# Nanobody mutations against a ribonuclease P protein

The target was the ribonuclease P protein component from Hyphomicrobiales.

Target sequence: MSGRAQRQHPGRLTKRAEFLAVQRGLKLRGRLFLLELLARGDDDPPRVGITVTKKVGNAVERNRIRRRLREAVRVHAADDMATGTDYVIVGRREILDAPFGALKDELSRRIRGNKPARTG

Starting nanobody (VHH), numbered sequentially along the chain: QVQLVESGGGMVQPGGSLRLSCAASGFNSGLSVTSWVRRAPGKGPEWVSDITGAEDYIYYADSVKGRFTISRDNAKNTLYLQMNSLKPEDTALYYCVKSAMYPGKYTESWGQGTQVTVSS

Computed backbone of the complex, before any changes:
């Protein structure tokens, strides 16, 4: 945890080049989603993007997955995200049937489990 | 920097078991994942299992869940994959992969692979 005690509001990845860069980074796979991350090496706020591919479902299903992921990021995970880091959440179909609590907790666990250990 | 050497492959009958080992050299600090990836004849890579270096987040592909177990022995810098109830579909070249994220740098190291053949 940063000793600065500032709440971080993650920026948003919007450009294809940004998503492609993160795609070549570290991957944490799981049943509900794939989490990709890339350390930029700067001190700027974290940024997050959401990807739901056409193979996952129809437009209604994909939009629901995106909405659930945006909510999970807003409610819980943003405070755990590391500065200077880009994250992409690649949604899987299983999100449609997952309890929101399970989605939220899994996202937080993956983000927290992949921060460098902090020295006190 | 990181060198990975797999062993433990071979031929086995359906229903049999094998234990793959991966000897690693070098330490990773920071964010890391070690994985087993397989490539069946004529197919692209399939990420079979991951285990995080920091703590015990573990992933299994649906195709192997309940049959395969990933583990690490940090004292020996060795990654294992216990494969039980083997099926002909598990025939593949199995690679040990170590992925690490440092500020400004992503690294991914692959071993040479060990062949697993399940003959029916």
């Amino acid at each position: 945890m940063s000793g600065r005690a500032q709440r971080q509001h993650p920026g948003r990845l919007t450009k294809r080049a940004e998503f492609l860069a993160v795609q070549r980074g570290l991957k944490l796979r799981g049943r509900l989603f794939l989490l990709e991350l890339l350390a930029r090496g700067d001190d700027d706020p974290p940024r997050v993007g959401i990807t739901v591919t056409k193979k996952v479902g129809n437009a209604v299903e994909r939009n629901r997955i995106r909405r659930r992921l945006r909510e999970a990021v807003r409610v819980h995970a943003a405070d755990d995200m590391a500065t200077g880091t880009d994250y992409v959440i690649v949604g899987r179909r299983e999100i449609l049937d997952a309890p929101f609590g399970a989605l939220k907790d899994e996202l937080s666990r993956r983000i927290r489990g992949n921060k460098p250990a902090r020295t006190g | 920097q990181v060198q990975l050497v797999e062993s433990g492959g071979g031929m086995v009958q359906p229903g049999g078991s094998l234990r793959l080992s991966c000897a690693a050299s070098g330490f990773n600090s920071g964010l890391s994942v070690t994985s087993w990836v397989r490539r069946a004849p004529g197919k692209g890579p399939e990420w079979v299992s991951d285990i995080t270096g920091a703590e015990d987040y573990i992933y299994y592909a649906d195709s192997v869940k309940g049959r395969f177990t990933i583990s690490r022995d940090n004292a020996k810098n060795t990654l294992y994959l216990q494969m039980n109830s083997l099926k002909p579909e598990d025939t593949a070249l199995y690679y040990c992969v170590k992925s690490a994220m440092y500020p400004g740098k992503y690294t991914e190291s692959w071993g040479q692979g060990t062949q697993v053949t399940v003959s029916s």

All structures and outcomes here were predicted by a model, and none was checked by experiment.

## Step 1: S99→M and M101→W

In the binder's CDR3, S99 grazed target L26, while M101 lay against target L26, L37, L38 and A39. The predicted consequence of mutating both was a large loss in complex formation, so the starting design remained the current lead.

M99 settled against L26. W101 kept the methionine's partners and added target T85, K115, P116 and a backbone hydrogen bond with A117. These extra contacts did not explain the loss, though either larger side chain may have fitted awkwardly.

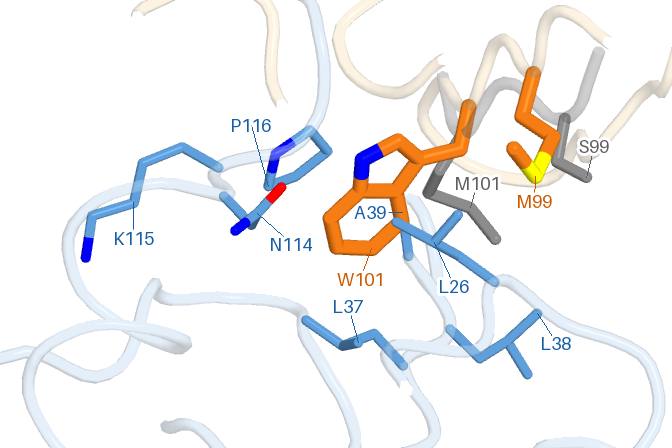
M101→W and S99→M, with old side chains in gray, new ones in orange and target residues, including L26, L37 and P116, in blue. Throughout, dashed lines are the polar contacts of just the one model drawn; the text counts only contacts that most of the models share.

## Step 2: L31→E and M101→Y

Binder L31, in CDR1, rested on target L26, N114 and K115, and M101 covered the target's leucine patch (L26, L37 and L38). Relative to the current lead, the pair was judged likely to be very detrimental to binding.

The variant could not be placed reliably on the target. A charge beside L26, a rigid ring on the patch, or both may have disturbed the hydrophobic fit.

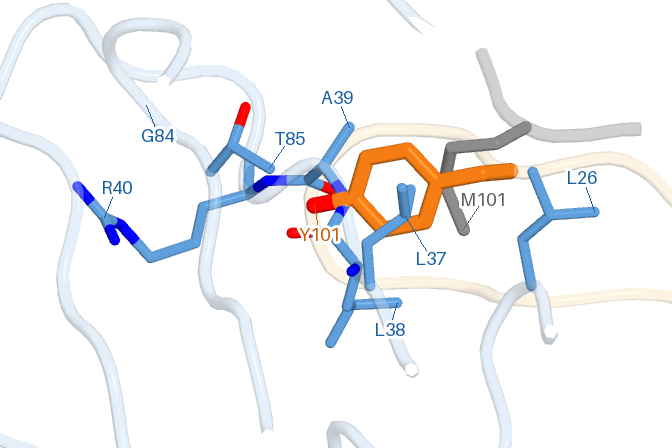
M101→Y overlaid on the earlier design's pose, near target L26, L37, L38 and A39.

## Step 3: D50→T and Y57→I

In CDR2, binder D50 formed a salt bridge with target R29. Binder Y57 lay against target R29 and R110 and hydrogen-bonded to the R29 backbone. According to the model, these mutations likely diminished binding greatly.

No dependable complex emerged. Threonine lacks the charge for the salt bridge and isoleucine lacks tyrosine's ring and hydroxyl, so either could have loosened the hold on R29.

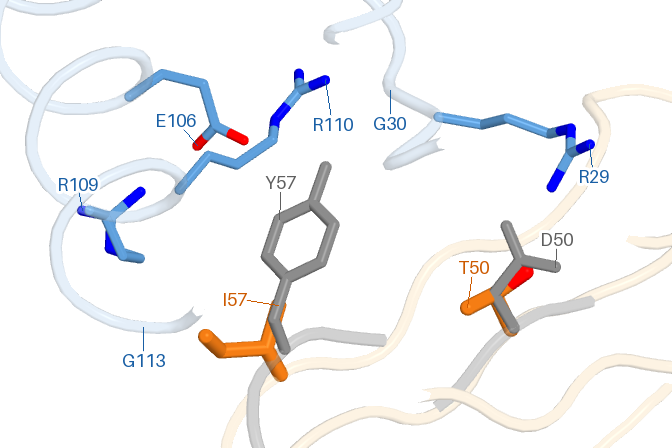
Y57→I and D50→T superimposed on the earlier pose, with target R29, G30, E106 and R110.

## Step 4: M101→Y

Here tyrosine alone replaced the CDR3 methionine that covered the target's leucine patch and A39. The call for this mutation was that predicted binding went sharply down.

The binding geometry was uncertain, but this substitution was evidently enough for a large loss, so step 2 said little about L31→E. The patch probably suited a flexible, unbranched side chain better than a stiff ring with a polar tip.

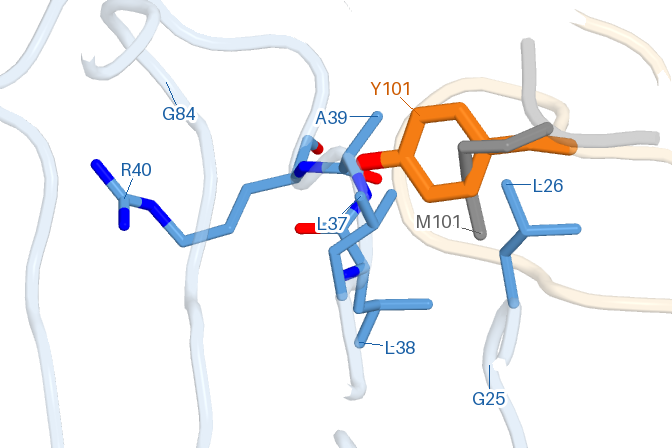
M101→Y placed on the earlier pose, among target G25, L26, L37, L38 and A39.

## Step 5: Y59→G and M101→Y

Binder Y59, in CDR2, leaned on target R29 and G30, while M101 occupied the leucine patch. The computed effect on binding, judged against the current lead, was a large reduction.

The model found no convincing arrangement. Glycine removed a whole side chain, but its cost could not be separated from that of M101→Y, which had been damaging alone.

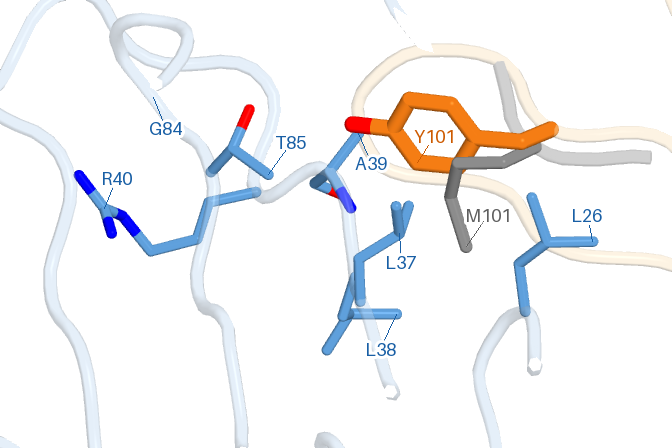
M101→Y on the earlier design's pose, beside target L26, L37, L38 and T85.

## Step 6: D50→E and M101→R

Binder D50 paired with target R29, and M101 made nonpolar contact with the target's leucines. The double mutant was expected to bind far less avidly than the current lead.

Its contacts could not be assigned with confidence. Glutamate kept the negative charge on a longer side chain, whereas arginine brought a charge to a hydrophobic site. Arginine was the likelier culprit, though neither mutation was tried alone.

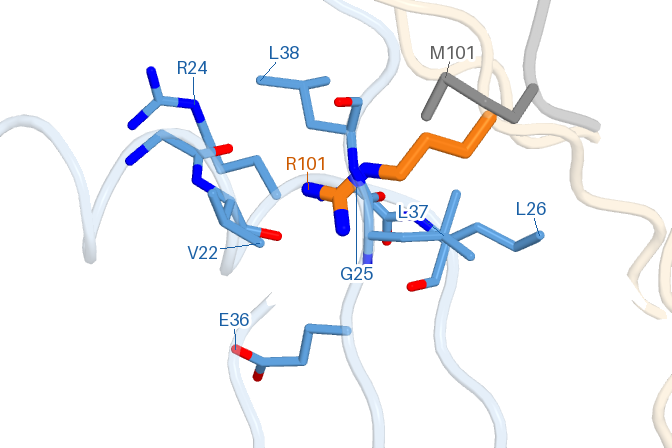
M101→R overlaid on the earlier pose, with target R24, L26, E36, L37 and L38.

## Step 7: L31→S and T34→N

Both mutations fell in CDR1, where binder L31 touched target L26, N114 and K115 and T34 had no stable partner. Their predicted consequence for complex formation was a gain, and the variant became the current lead, carrying both forward.

S31 only brushed L26, and N34 made no lasting contact. Elsewhere, binder Y57 gained contact with target R109, and binder D62 no longer sat near the like-charged target E94. A small shift of the nanobody may have eased that repulsion, but neither mutation could be credited separately.

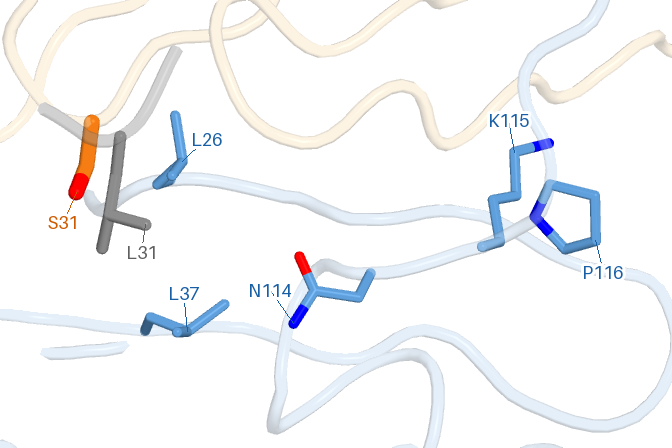
L31→S with target L26, L37, N114, K115 and P116.

## Step 8: Y59→R and P103→A

Binder Y59 lay over target R29 and G30, and P103, in CDR3, skimmed target A39 and G41. Compared with the new lead, the pair was predicted to be highly detrimental to binding.

No trustworthy placement was found. Arginine may have been repelled by target R29, and removing the proline may have slackened CDR3.

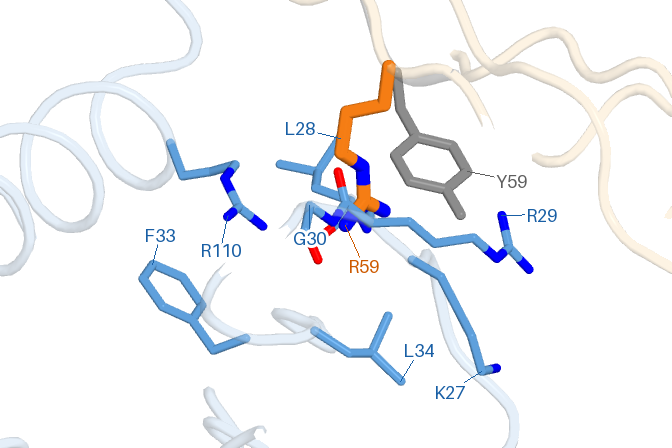
Y59→R superimposed on the earlier pose, near target K27, L28, R29 and G30.

## Step 9: I58→E

Binder I58 sat between the two CDR2 tyrosines without consistently touching the target. By the model's account, glutamate there likely had no appreciable effect on binding, and it was not kept.

E58 also made no regular contact, which probably explained the tolerance. Binder Y57 lost its contact with target L28 and its hydrogen bonds to R110 and the R29 backbone, suggesting that these were dispensable.

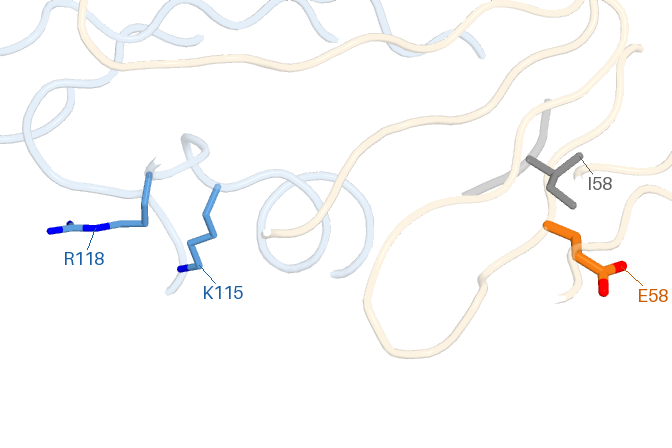
I58→E with target K115 and R118.

## Step 10: Y106→N

Binder Y106, in CDR3, spread across target R24, G25 and L26. The model's call for asparagine was that binding went down.

N106 reached only G25, and binder Y57 came away from target L28 and R109. The short polar side chain probably could not replace the ring's cover over L26 and R24.

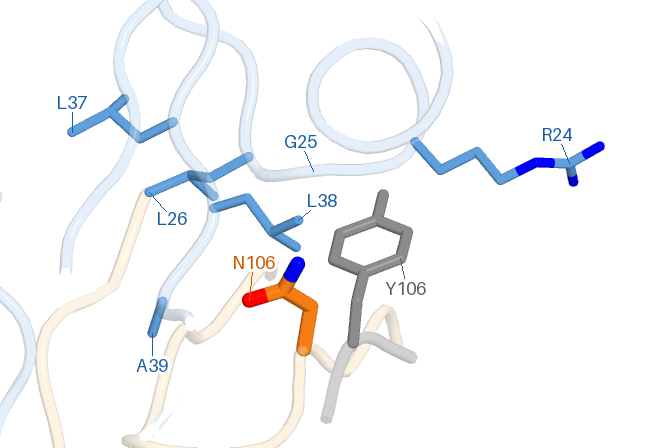
Y106→N beside target R24, G25 and L26.

## Step 11: E55→L and Y59→E

In CDR2, binder E55 had no persistent partner, while Y59 rested on target R29 and G30. Against the current lead, the modelled effect on binding was a steep reduction.

L55 found no partner either, and E59 kept G30 but lost R29, forming no salt bridge with it. Losing the ring against the arginine was a plausible cause, although removing an acid at position 55 may also have mattered on this basic target.

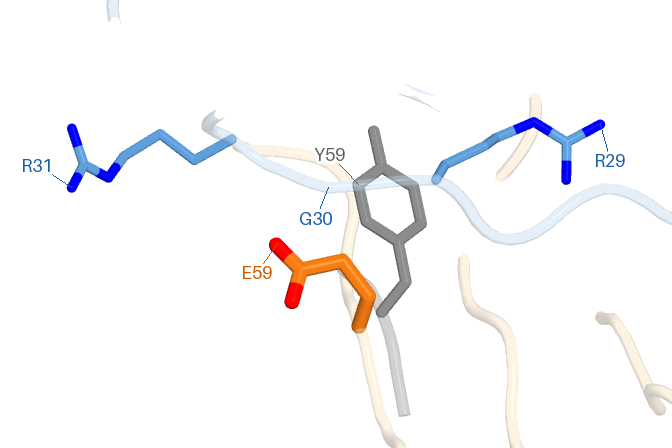
Y59→E with target R29, G30 and R31.

## Step 12: V33→I and M101→I

Binder V33, in CDR1, touched target L26, and M101 spanned target L26, L37, L38 and A39. This mutant was expected to bind less avidly than the current lead.

I33 added target L28. I101 kept L26 and L37 and gained target P116 and a backbone hydrogen bond with A117, but lost L38 and A39. Binder Y57 also lost contact with target L28 and R109 and its hydrogen bond to E106. Branched isoleucine may have lacked methionine's reach across the patch, though V33→I could have shared the blame.

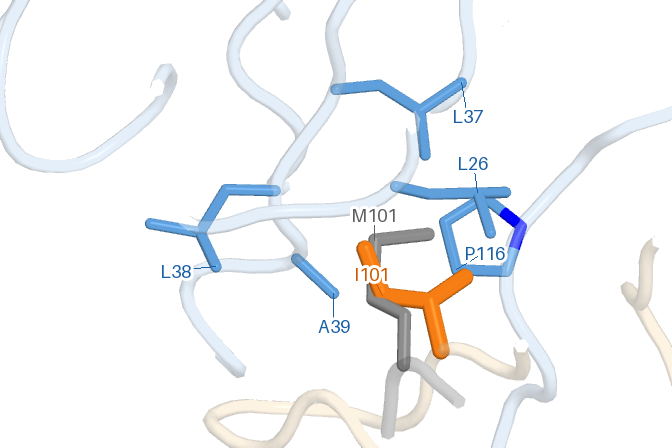
M101→I among target L26, L37, L38, A39 and P116.

## Step 13: Y59→K

Lysine replaced the binder tyrosine that lay on target R29 and G30. The predicted result for complex formation was a large loss.

The model could not settle on a bound arrangement. Since variants carrying glycine, arginine or glutamate here had also fared badly, the missing aromatic ring seemed a better explanation than charge alone. Only this step isolated the position.

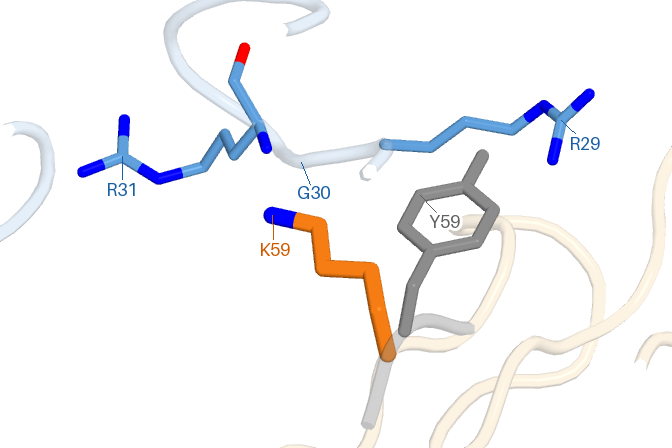
Y59→K laid over the earlier pose, next to target R29, G30 and R31.

## Step 14: Y57→K and P103→G

In the current lead, binder Y57 touched target L28, R29, R109 and R110 and hydrogen-bonded to E106, R110 and the R29 backbone. Binder P103 lightly met target A39 and G41. The pair was judged likely to be severely detrimental to binding.

No reliable structure of the complex resulted. Lysine would have put a positive charge among arginines in place of a well-connected ring, and glycine may have made CDR3 too mobile.

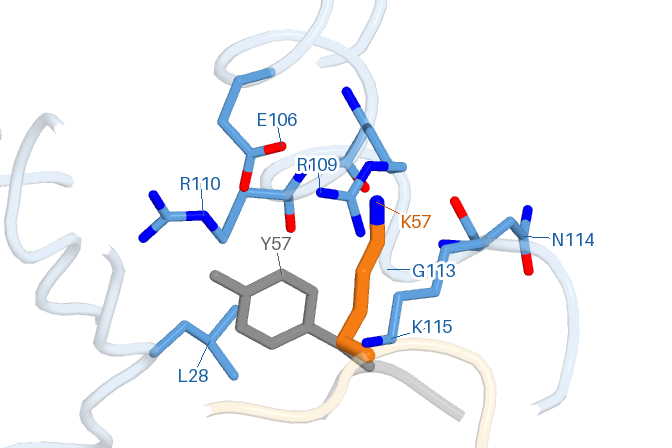
Y57→K on the earlier design's pose, with target L28, E106, R109 and R110.

## Step 15: V33→Y and S99→E

Binder V33 sat against target L26, which S99 only just reached. The model indicated that these mutations likely weakened binding a great deal.

The variant's position on the target was unresolved. A bulky ring and a carboxylate may each have been hard to accommodate around the leucine.

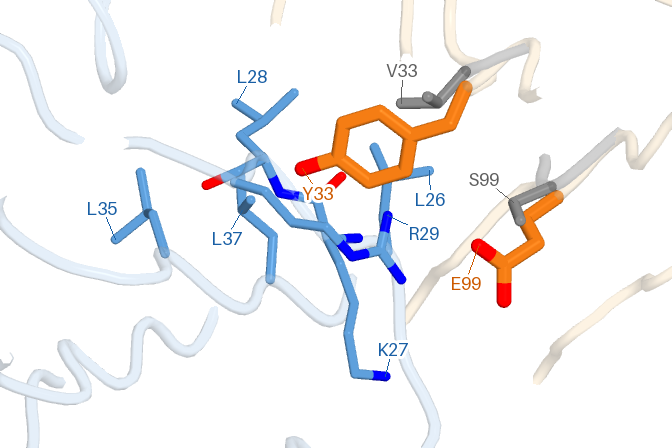
V33→Y and S99→E overlaid on the earlier pose, near target L26, K27, L28 and L37.

## Step 16: S99→F

Phenylalanine replaced the small CDR3 serine at the edge of target L26. The call this time was that computed binding fell sharply.

F99 still hardly touched L26, and binder Y57 lost its hydrogen bond to target E106. These contacts did little to explain so large a drop. Every replacement tried at position 99 was bulkier, so the serine may have been needed for the loop's shape.

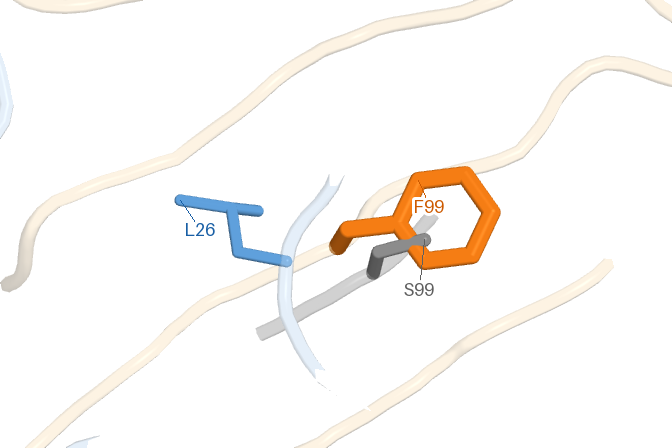
S99→F beside target L26.

## Step 17: E55→D

Binder E55, in CDR2, had no steady hold on the target, and aspartate shortened it by one methylene. The mutant was expected to bind more avidly than the current lead, and replaced it.

D55 formed a salt bridge with target R110, a hydrogen bond to N114 and a backbone hydrogen bond to R109. Binder T52 also gained a hydrogen bond to R110. Binder Y57 gave up target L28 and its hydrogen bonds to R110 and the R29 backbone, instead touching G30 and bonding to the R31 backbone. The shorter acid probably let CDR2 seat against the target's basic helix.

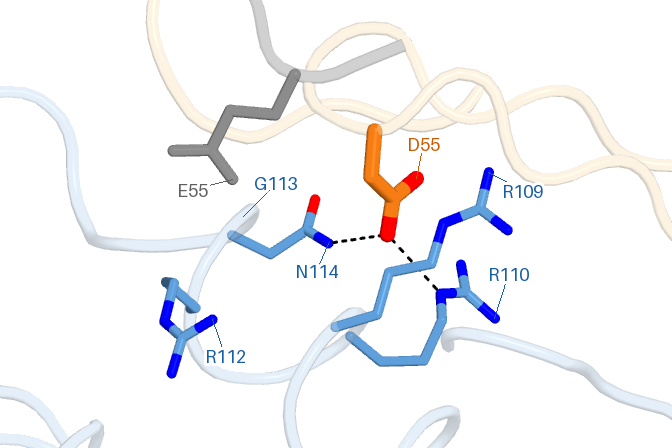
E55→D with target R109, R110, R112, G113 and N114.

## The resulting design

The best design carried L31→S, T34→N and E55→D. It was predicted to bind far better than the start, with moderate confidence in the modelled interface.

Final sequence: QVQLVESGGGMVQPGGSLRLSCAASGFNSGSSVNSWVRRAPGKGPEWVSDITGADDYIYYADSVKGRFTISRDNAKNTLYLQMNSLKPEDTALYYCVKSAMYPGKYTESWGQGTQVTVSS

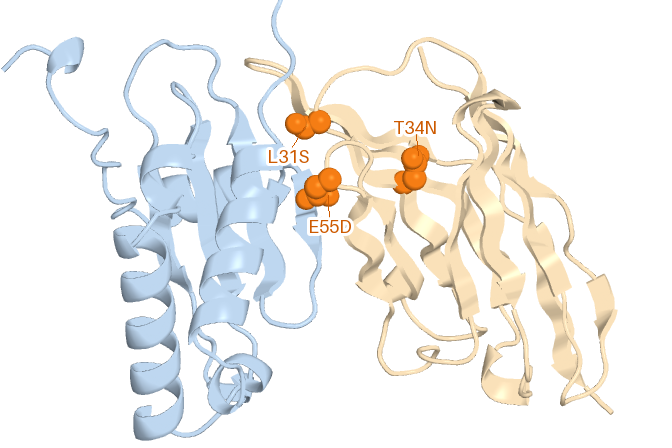
The whole final complex, with the target in pale blue, the binder in pale orange and side chains that differ from the start as orange spheres.

## What this target wants from a binder

On the target's leucine patch, the predictions favored a flexible hydrophobic side chain, binder M101, with compact V33 and aromatic Y106 around target L26. Binder G104 added a backbone hydrogen bond to target A39, while Y102 and P103 lay along target P116, A117 and T119. Small polar S31, favored together with N34, ended up against target N114 and hydrogen-bonded to the K115 backbone.

Around the target's arginines, the predictions favored short acids and aromatic rings. Binder D50, W47 and Y59 held target R29, while binder D55, T52 and Y57 engaged the helix at target R110.

The clearest changes to avoid, each predicted to weaken binding alone, were M101→Y, S99→F, Y59→K and, less severely, Y106→N. Paired mutations argued more tentatively against other replacements of M101, S99 or Y59, and against changing binder V33, D50, Y57 or P103.